# Exploring a minibinder's interface with a polyketide cyclase

The target is a polyketide cyclase from Actinomycetota.

Target sequence: MARYTITFRTPRAPHDAFSYMADLRNFAAWDPGVKRVTQVEGSGGGPLAKFDVVVATGSREMMLRYVTRQYQEPRLVVIEARSRMLTSIDRISIDDDPGFGSLITYDAELRLNGPLQIVDCLLKPMFMRIGDRAARGLIGALDGAAVAS

Starting binder: DYNYSFRGDRGNDYRYTAKDGFPLRRDDEIGAAVFLAIAEALRRRARSGGVSDRERRALLEMAQQLAVIALLALQ

Every structure and binding outcome here is computed rather than measured.

## 1. D28V, A58D and A67T

What happens when the starting binder takes D28V in its first helix, with A58D and A67T in its second?

Result: Computed binding goes up, and all three substitutions are carried forward. Val28 stays against target Pro125 but gives up a Met126 contact and a salt bridge to Arg129. Asp58 gains a salt bridge to target Arg84 and rests against Met85, while Thr67 still meets target Arg60. The new charge pair may help, but its effect is not isolated.

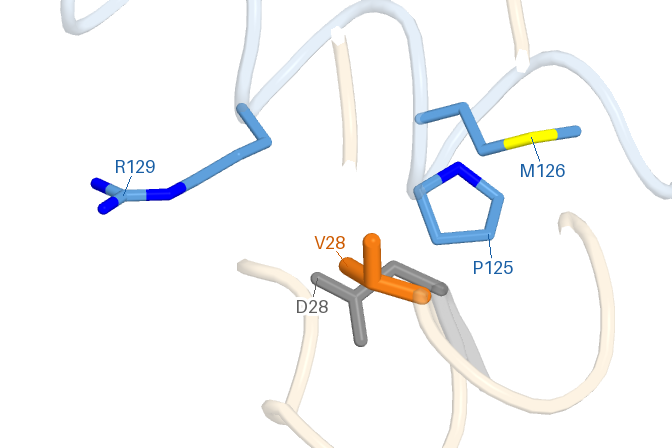
D28V beside target Pro125, Met126 and Arg129, with the old side chain gray, the new one orange and target residues blue. In every panel, a dashed line is a polar contact in that particular model; the text goes by what most predictions agree on, which may be fewer bonds.

## 2. F22S, F35H and A70L

How does this new design respond to F22S in a loop, plus F35H and A70L in the helices?

Result: Predicted affinity is far lower, with no reliable bound arrangement. Binder Phe22 had touched target Asp132, and Ala70 had grazed target Met126. Phe35 had covered the target's Leu112, Val119, Leu122, Leu123 and Met126, a greasy patch that probably suits polar histidine poorly.

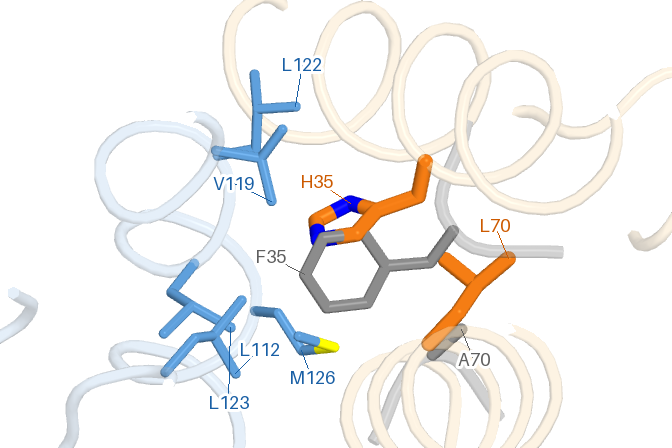
F35H and A70L with target Leu112, Val119, Leu122, Leu123 and Met126.

## 3. D27N

Does it matter if D27N removes a negative charge from the first helix?

Result: Computed binding is essentially unchanged, so Asp27 stays. Both side chains lie against target Pro125, a contact that apparently needs no charge.

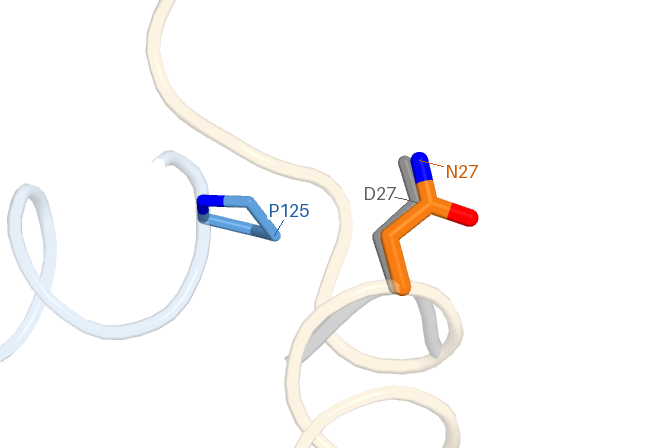
D27N beside target Pro125.

## 4. A32P

What does A32P do in the same helix?

Result: It is predicted to be severely damaging, and the binder cannot be placed with confidence. Ala32 only brushes target Met126, so the likely cause is structural: proline lacks the backbone amide hydrogen that helices use for hydrogen bonding.

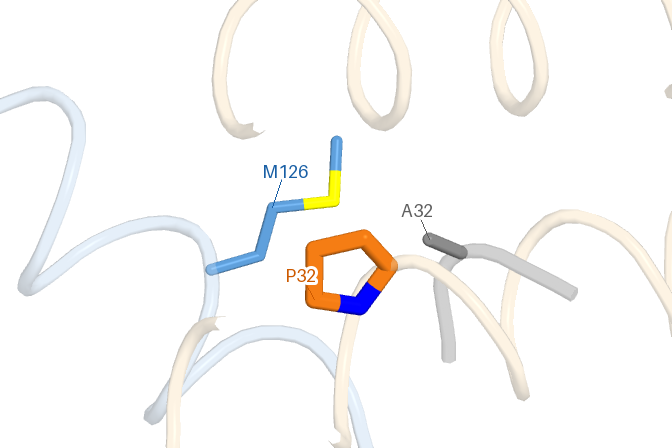
A32P near target Met126.

## 5. D27R, V68N and I69M

What if D27R is combined with V68N and I69M in the second helix?

Result: Computed binding drops sharply, leaving no trustworthy complex. Asp27 had touched target Pro125, Val68 had nestled among target Val55, Arg60, Glu61 and Met62, and Ile69 had met target Leu123 and Met126. Burying polar asparagine may be costly, though any of the three could contribute.

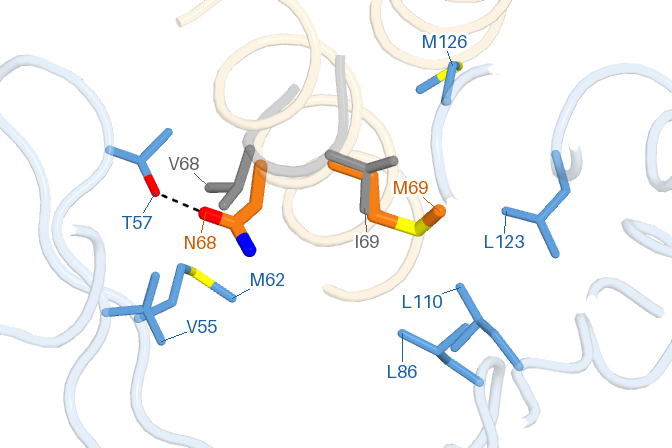
V68N and I69M amid target residues including Val55, Met62, Leu123 and Met126.

## 6. F22P

How does F22P fare in the loop before the first helix?

Result: It is predicted to be advantageous and joins the best design so far. Phe22's contact with target Asp132 disappears, and Pro22 only skims target Met128. Elsewhere, binder Tyr14 gains target Gly140 and Asp143, and binder Tyr16 trades target Tyr4 for Ile139. Proline may restrain the loop and so reseat the neighboring strand.

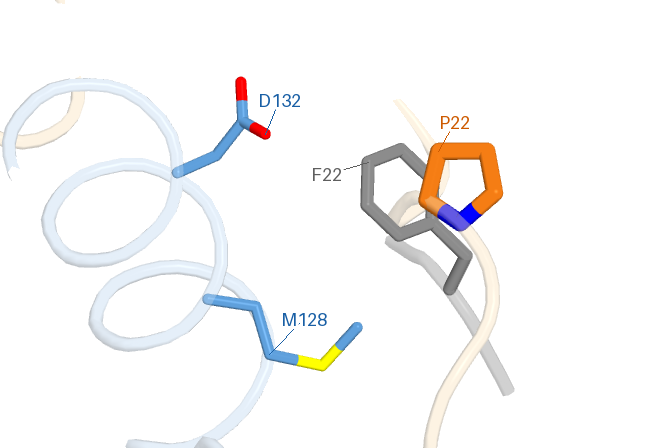
F22P with target Met128 and Asp132.

## 7. R15M, D58V and Q75H

What follows from R15M in the second strand, D58V in the second helix and Q75H at the tail?

Result: Predicted affinity holds about level, and the mutant is not kept. Position 15 loosens against target Ala146, position 58 loses its bridge to target Arg84, and position 75 loses its hydrogen bond to target Thr57. Neither polar link seems essential.

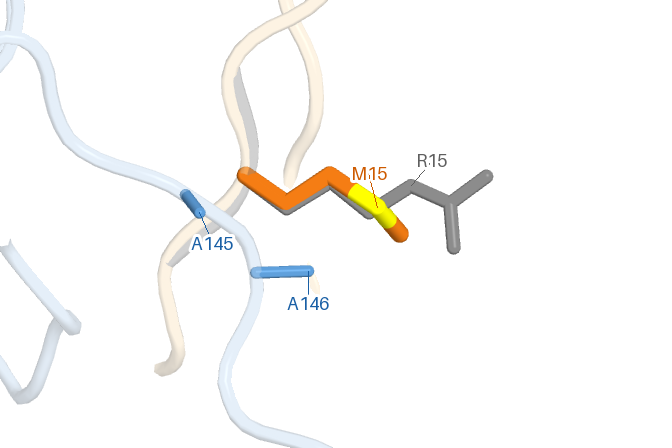
R15M near target Ala145 and Ala146.

## 8. T17E, D20E and T67S

How do T17E in the second strand, D20E in the following loop and T67S in the second helix perform?

Result: They are predicted to be tolerated, without a gain, and are not retained. The backbone hydrogen bond from position 17 to target Thr7 survives, as do the salt bridge from 20 to target Lys124 and the contact from 67 to target Arg60.

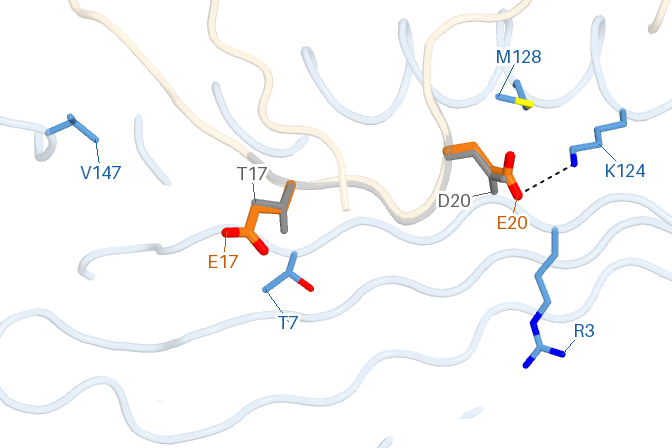
T17E and D20E with target Arg3, Thr7, Lys124, Met128 and Val147.

## 9. Q64M

What if Q64M makes the second helix more hydrophobic?

Result: Computed binding hardly moves, so Gln64 remains. A hydrogen bond to the backbone of target Glu61 gives way to packing against Arg60, perhaps an even trade.

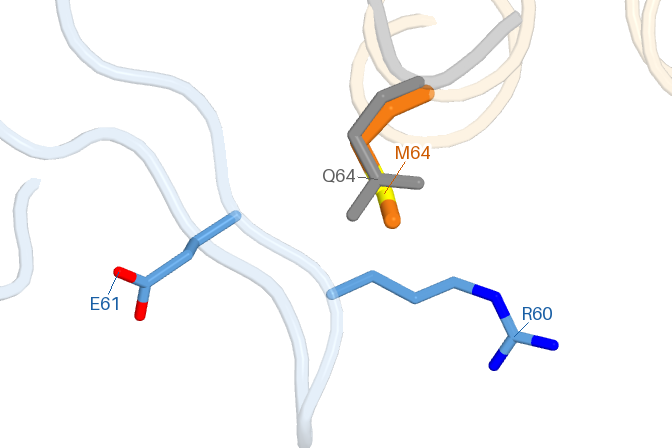
Q64M beside target Arg60 and Glu61.

## 10. A32S, F35W and D58P

What is the effect of A32S, F35W and D58P across the two helices?

Result: Predicted affinity is much lower, and no dependable binding mode emerges. Tryptophan may overfill Phe35's hydrophobic site, while proline removes the side chain that pairs with target Arg84 and may bend the helix. Serine also adds polarity near target Met126, so the blame cannot be assigned.

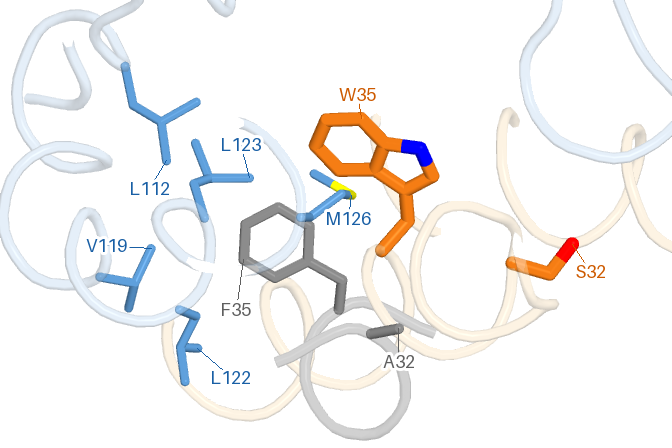
F35W and A32S with target Leu112, Val119, Leu122, Leu123 and Met126.

## 11. D20M, F35Q and Q75Y

How does a mutant carrying D20M, F35Q and Q75Y compare?

Result: Computed binding goes down steeply, and the binder's placement becomes uncertain. Met20 cannot form a salt bridge with target Lys124, and Tyr75 replaces a hydrogen-bond partner of target Thr57. Every mutant lacking binder Phe35 fares badly, suggesting that its ring matters, although it is never replaced alone.

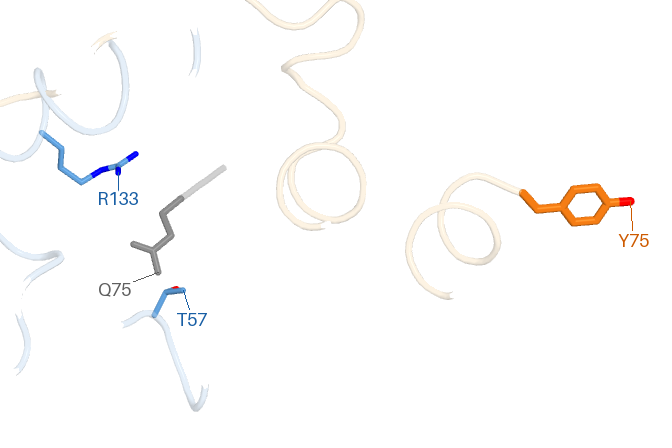
Q75Y, overlaid on the earlier design's pose, with target Thr57 and Arg133.

## 12. Q65Y

What does an aromatic ring, introduced by Q65Y, do for the second helix?

Result: Predicted affinity is about the same, and Gln65 is kept. Tyrosine preserves contacts with target Met62 and Leu86 and adds Met85 and Leu116. Touching more residues does not guarantee a better prediction.

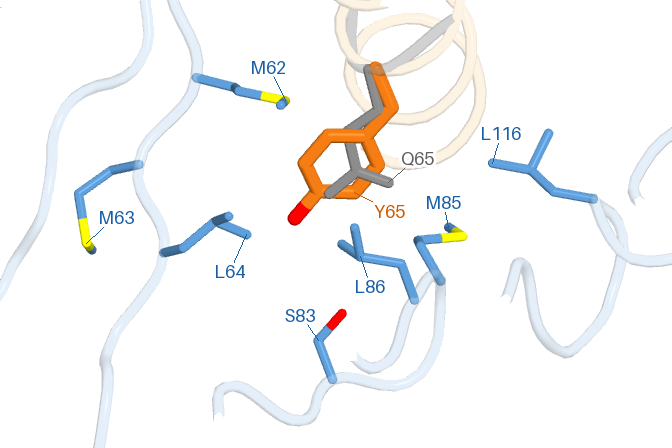
Q65Y among target residues including Met62, Met85, Leu86 and Leu116.

## 13. T17L

How does the second strand take T17L?

Result: The substitution is predicted to be damaging. Leu17 merely grazes target Thr5, and backbone hydrogen bonds vanish between position 17 and target Thr7 and between binder Lys19 and target Thr5. Glutamate preserves the pairing in mutant 8, so threonine itself seems dispensable; leucine may shift the strand.

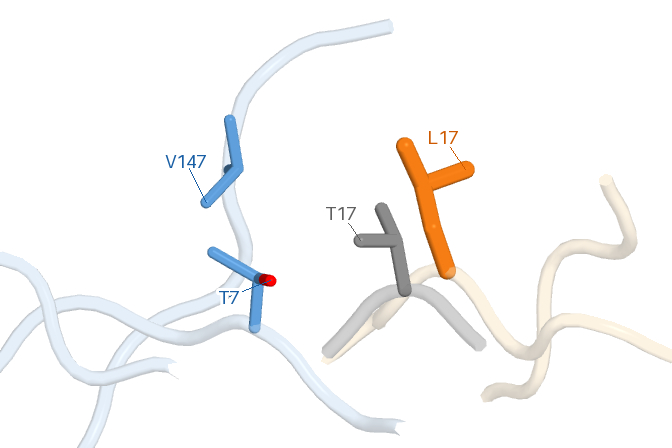
T17L near target Thr7 and Val147.

## 14. R15W, P23V and Q64K

What comes of R15W in that strand, P23V in the loop and Q64K in the second helix?

Result: Computed binding goes down. Position 15 moves from target Ala146 to Arg129, Val23 keeps target Pro125 and Met128, and Lys64 touches target Glu61 without the former hydrogen bond. Binder Tyr14 loses target Ile139, Gly140 and Asp143, which suggests a displaced strand.

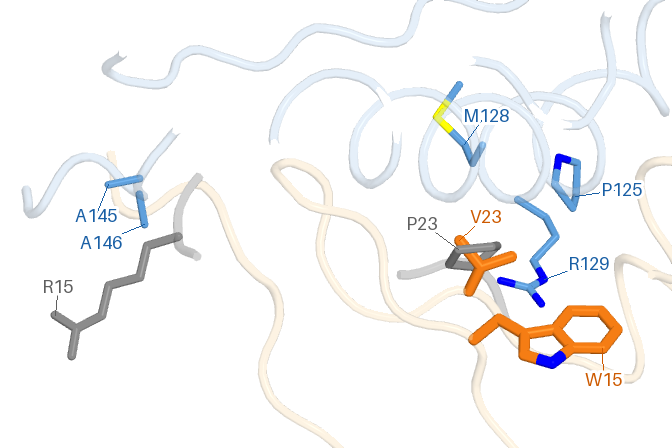
P23V and R15W with target Pro125, Met128, Arg129, Ala145 and Ala146.

## 15. L72W

What happens when L72W adds bulk near the end of the second helix?

Result: Predicted affinity is far lower. Trp72 keeps target Ile130 and Arg133 but exchanges Thr57 for Gly33 and Val55. Binder Ile69 loses target Met126, and binder Gln75 loses its bond to target Thr57. Similar losses are tolerated in mutant 7, so the ring's own poor fit may matter more.

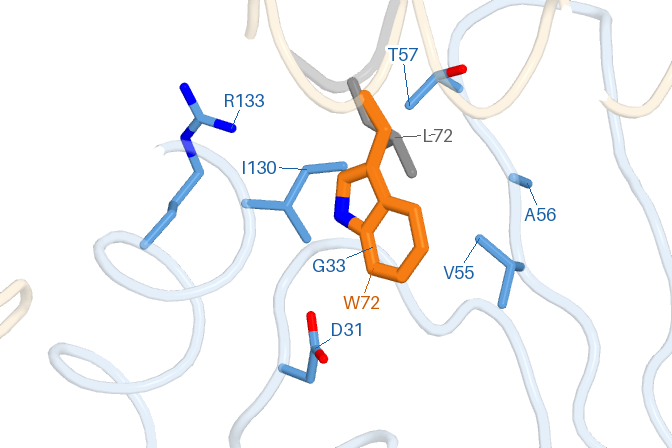
L72W among target residues including Gly33, Val55, Thr57, Ile130 and Arg133.

## 16. V28K

How does the first helix respond to a positive charge from V28K?

Result: It is predicted to be highly damaging, with no convincing bound structure. Val28 had rested on target Pro125, near Arg129. Since both aspartate and valine allow a modelled complex, repulsion between lysine and that arginine is a plausible cause.

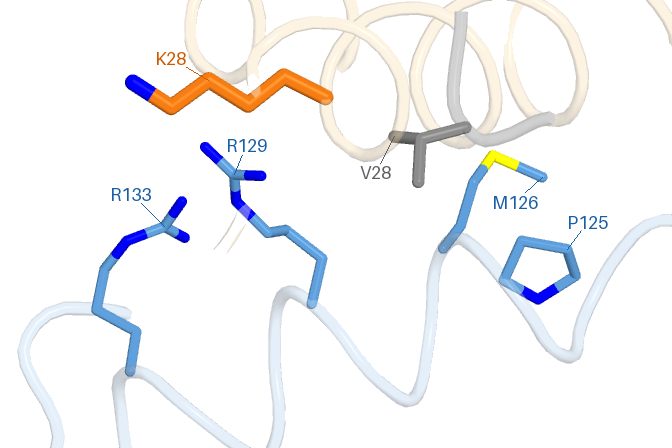
V28K, overlaid on the earlier design's pose, with target Pro125, Met126, Arg129 and Arg133.

## What the target wants from a binder

The best design overall is mutant 6, carrying F22P, D28V, A58D and A67T. Its predicted affinity is far higher than the starting binder's, and its interface is modelled with confidence.

Final sequence: DYNYSFRGDRGNDYRYTAKDGPPLRRDVEIGAAVFLAIAEALRRRARSGGVSDRERRDLLEMAQQLTVIALLALQ

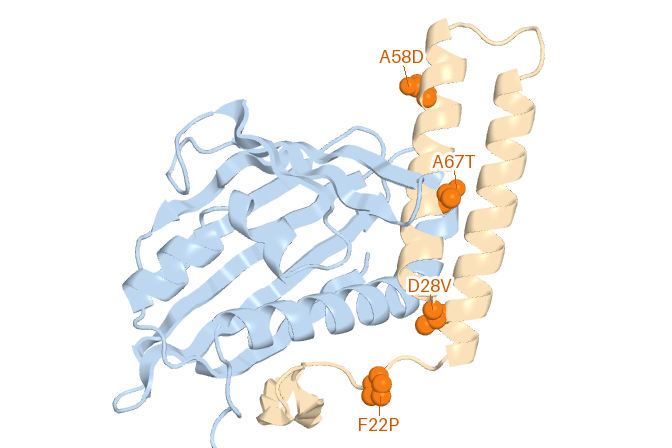
The final complex, with the target pale blue, the binder pale orange and side chains that differ from the start as orange spheres.

The predictions favor well-fitted hydrophobic side chains on the binder's helices: Phe35 and Ile69 against the target patch around Leu123 and Met126, Val68 against target Val55 and Met62, and Leu72 against target Thr57 and Ile130. Of these, only Leu72 is tested alone.

They also favor backbone pairing from binder positions 17 and 19 to target Thr7 and Thr5, aromatic Tyr14 and Tyr16 beside target Ile139, and proline at loop position 22. Val28, Asp58 and Thr67 are favored as a group, while binder positions 27, 64 and 65 allow some variety.

The predictions argue against proline at binder position 32, lysine at 28, tryptophan at 72, leucine at 17 and, less certainly, replacing Phe35.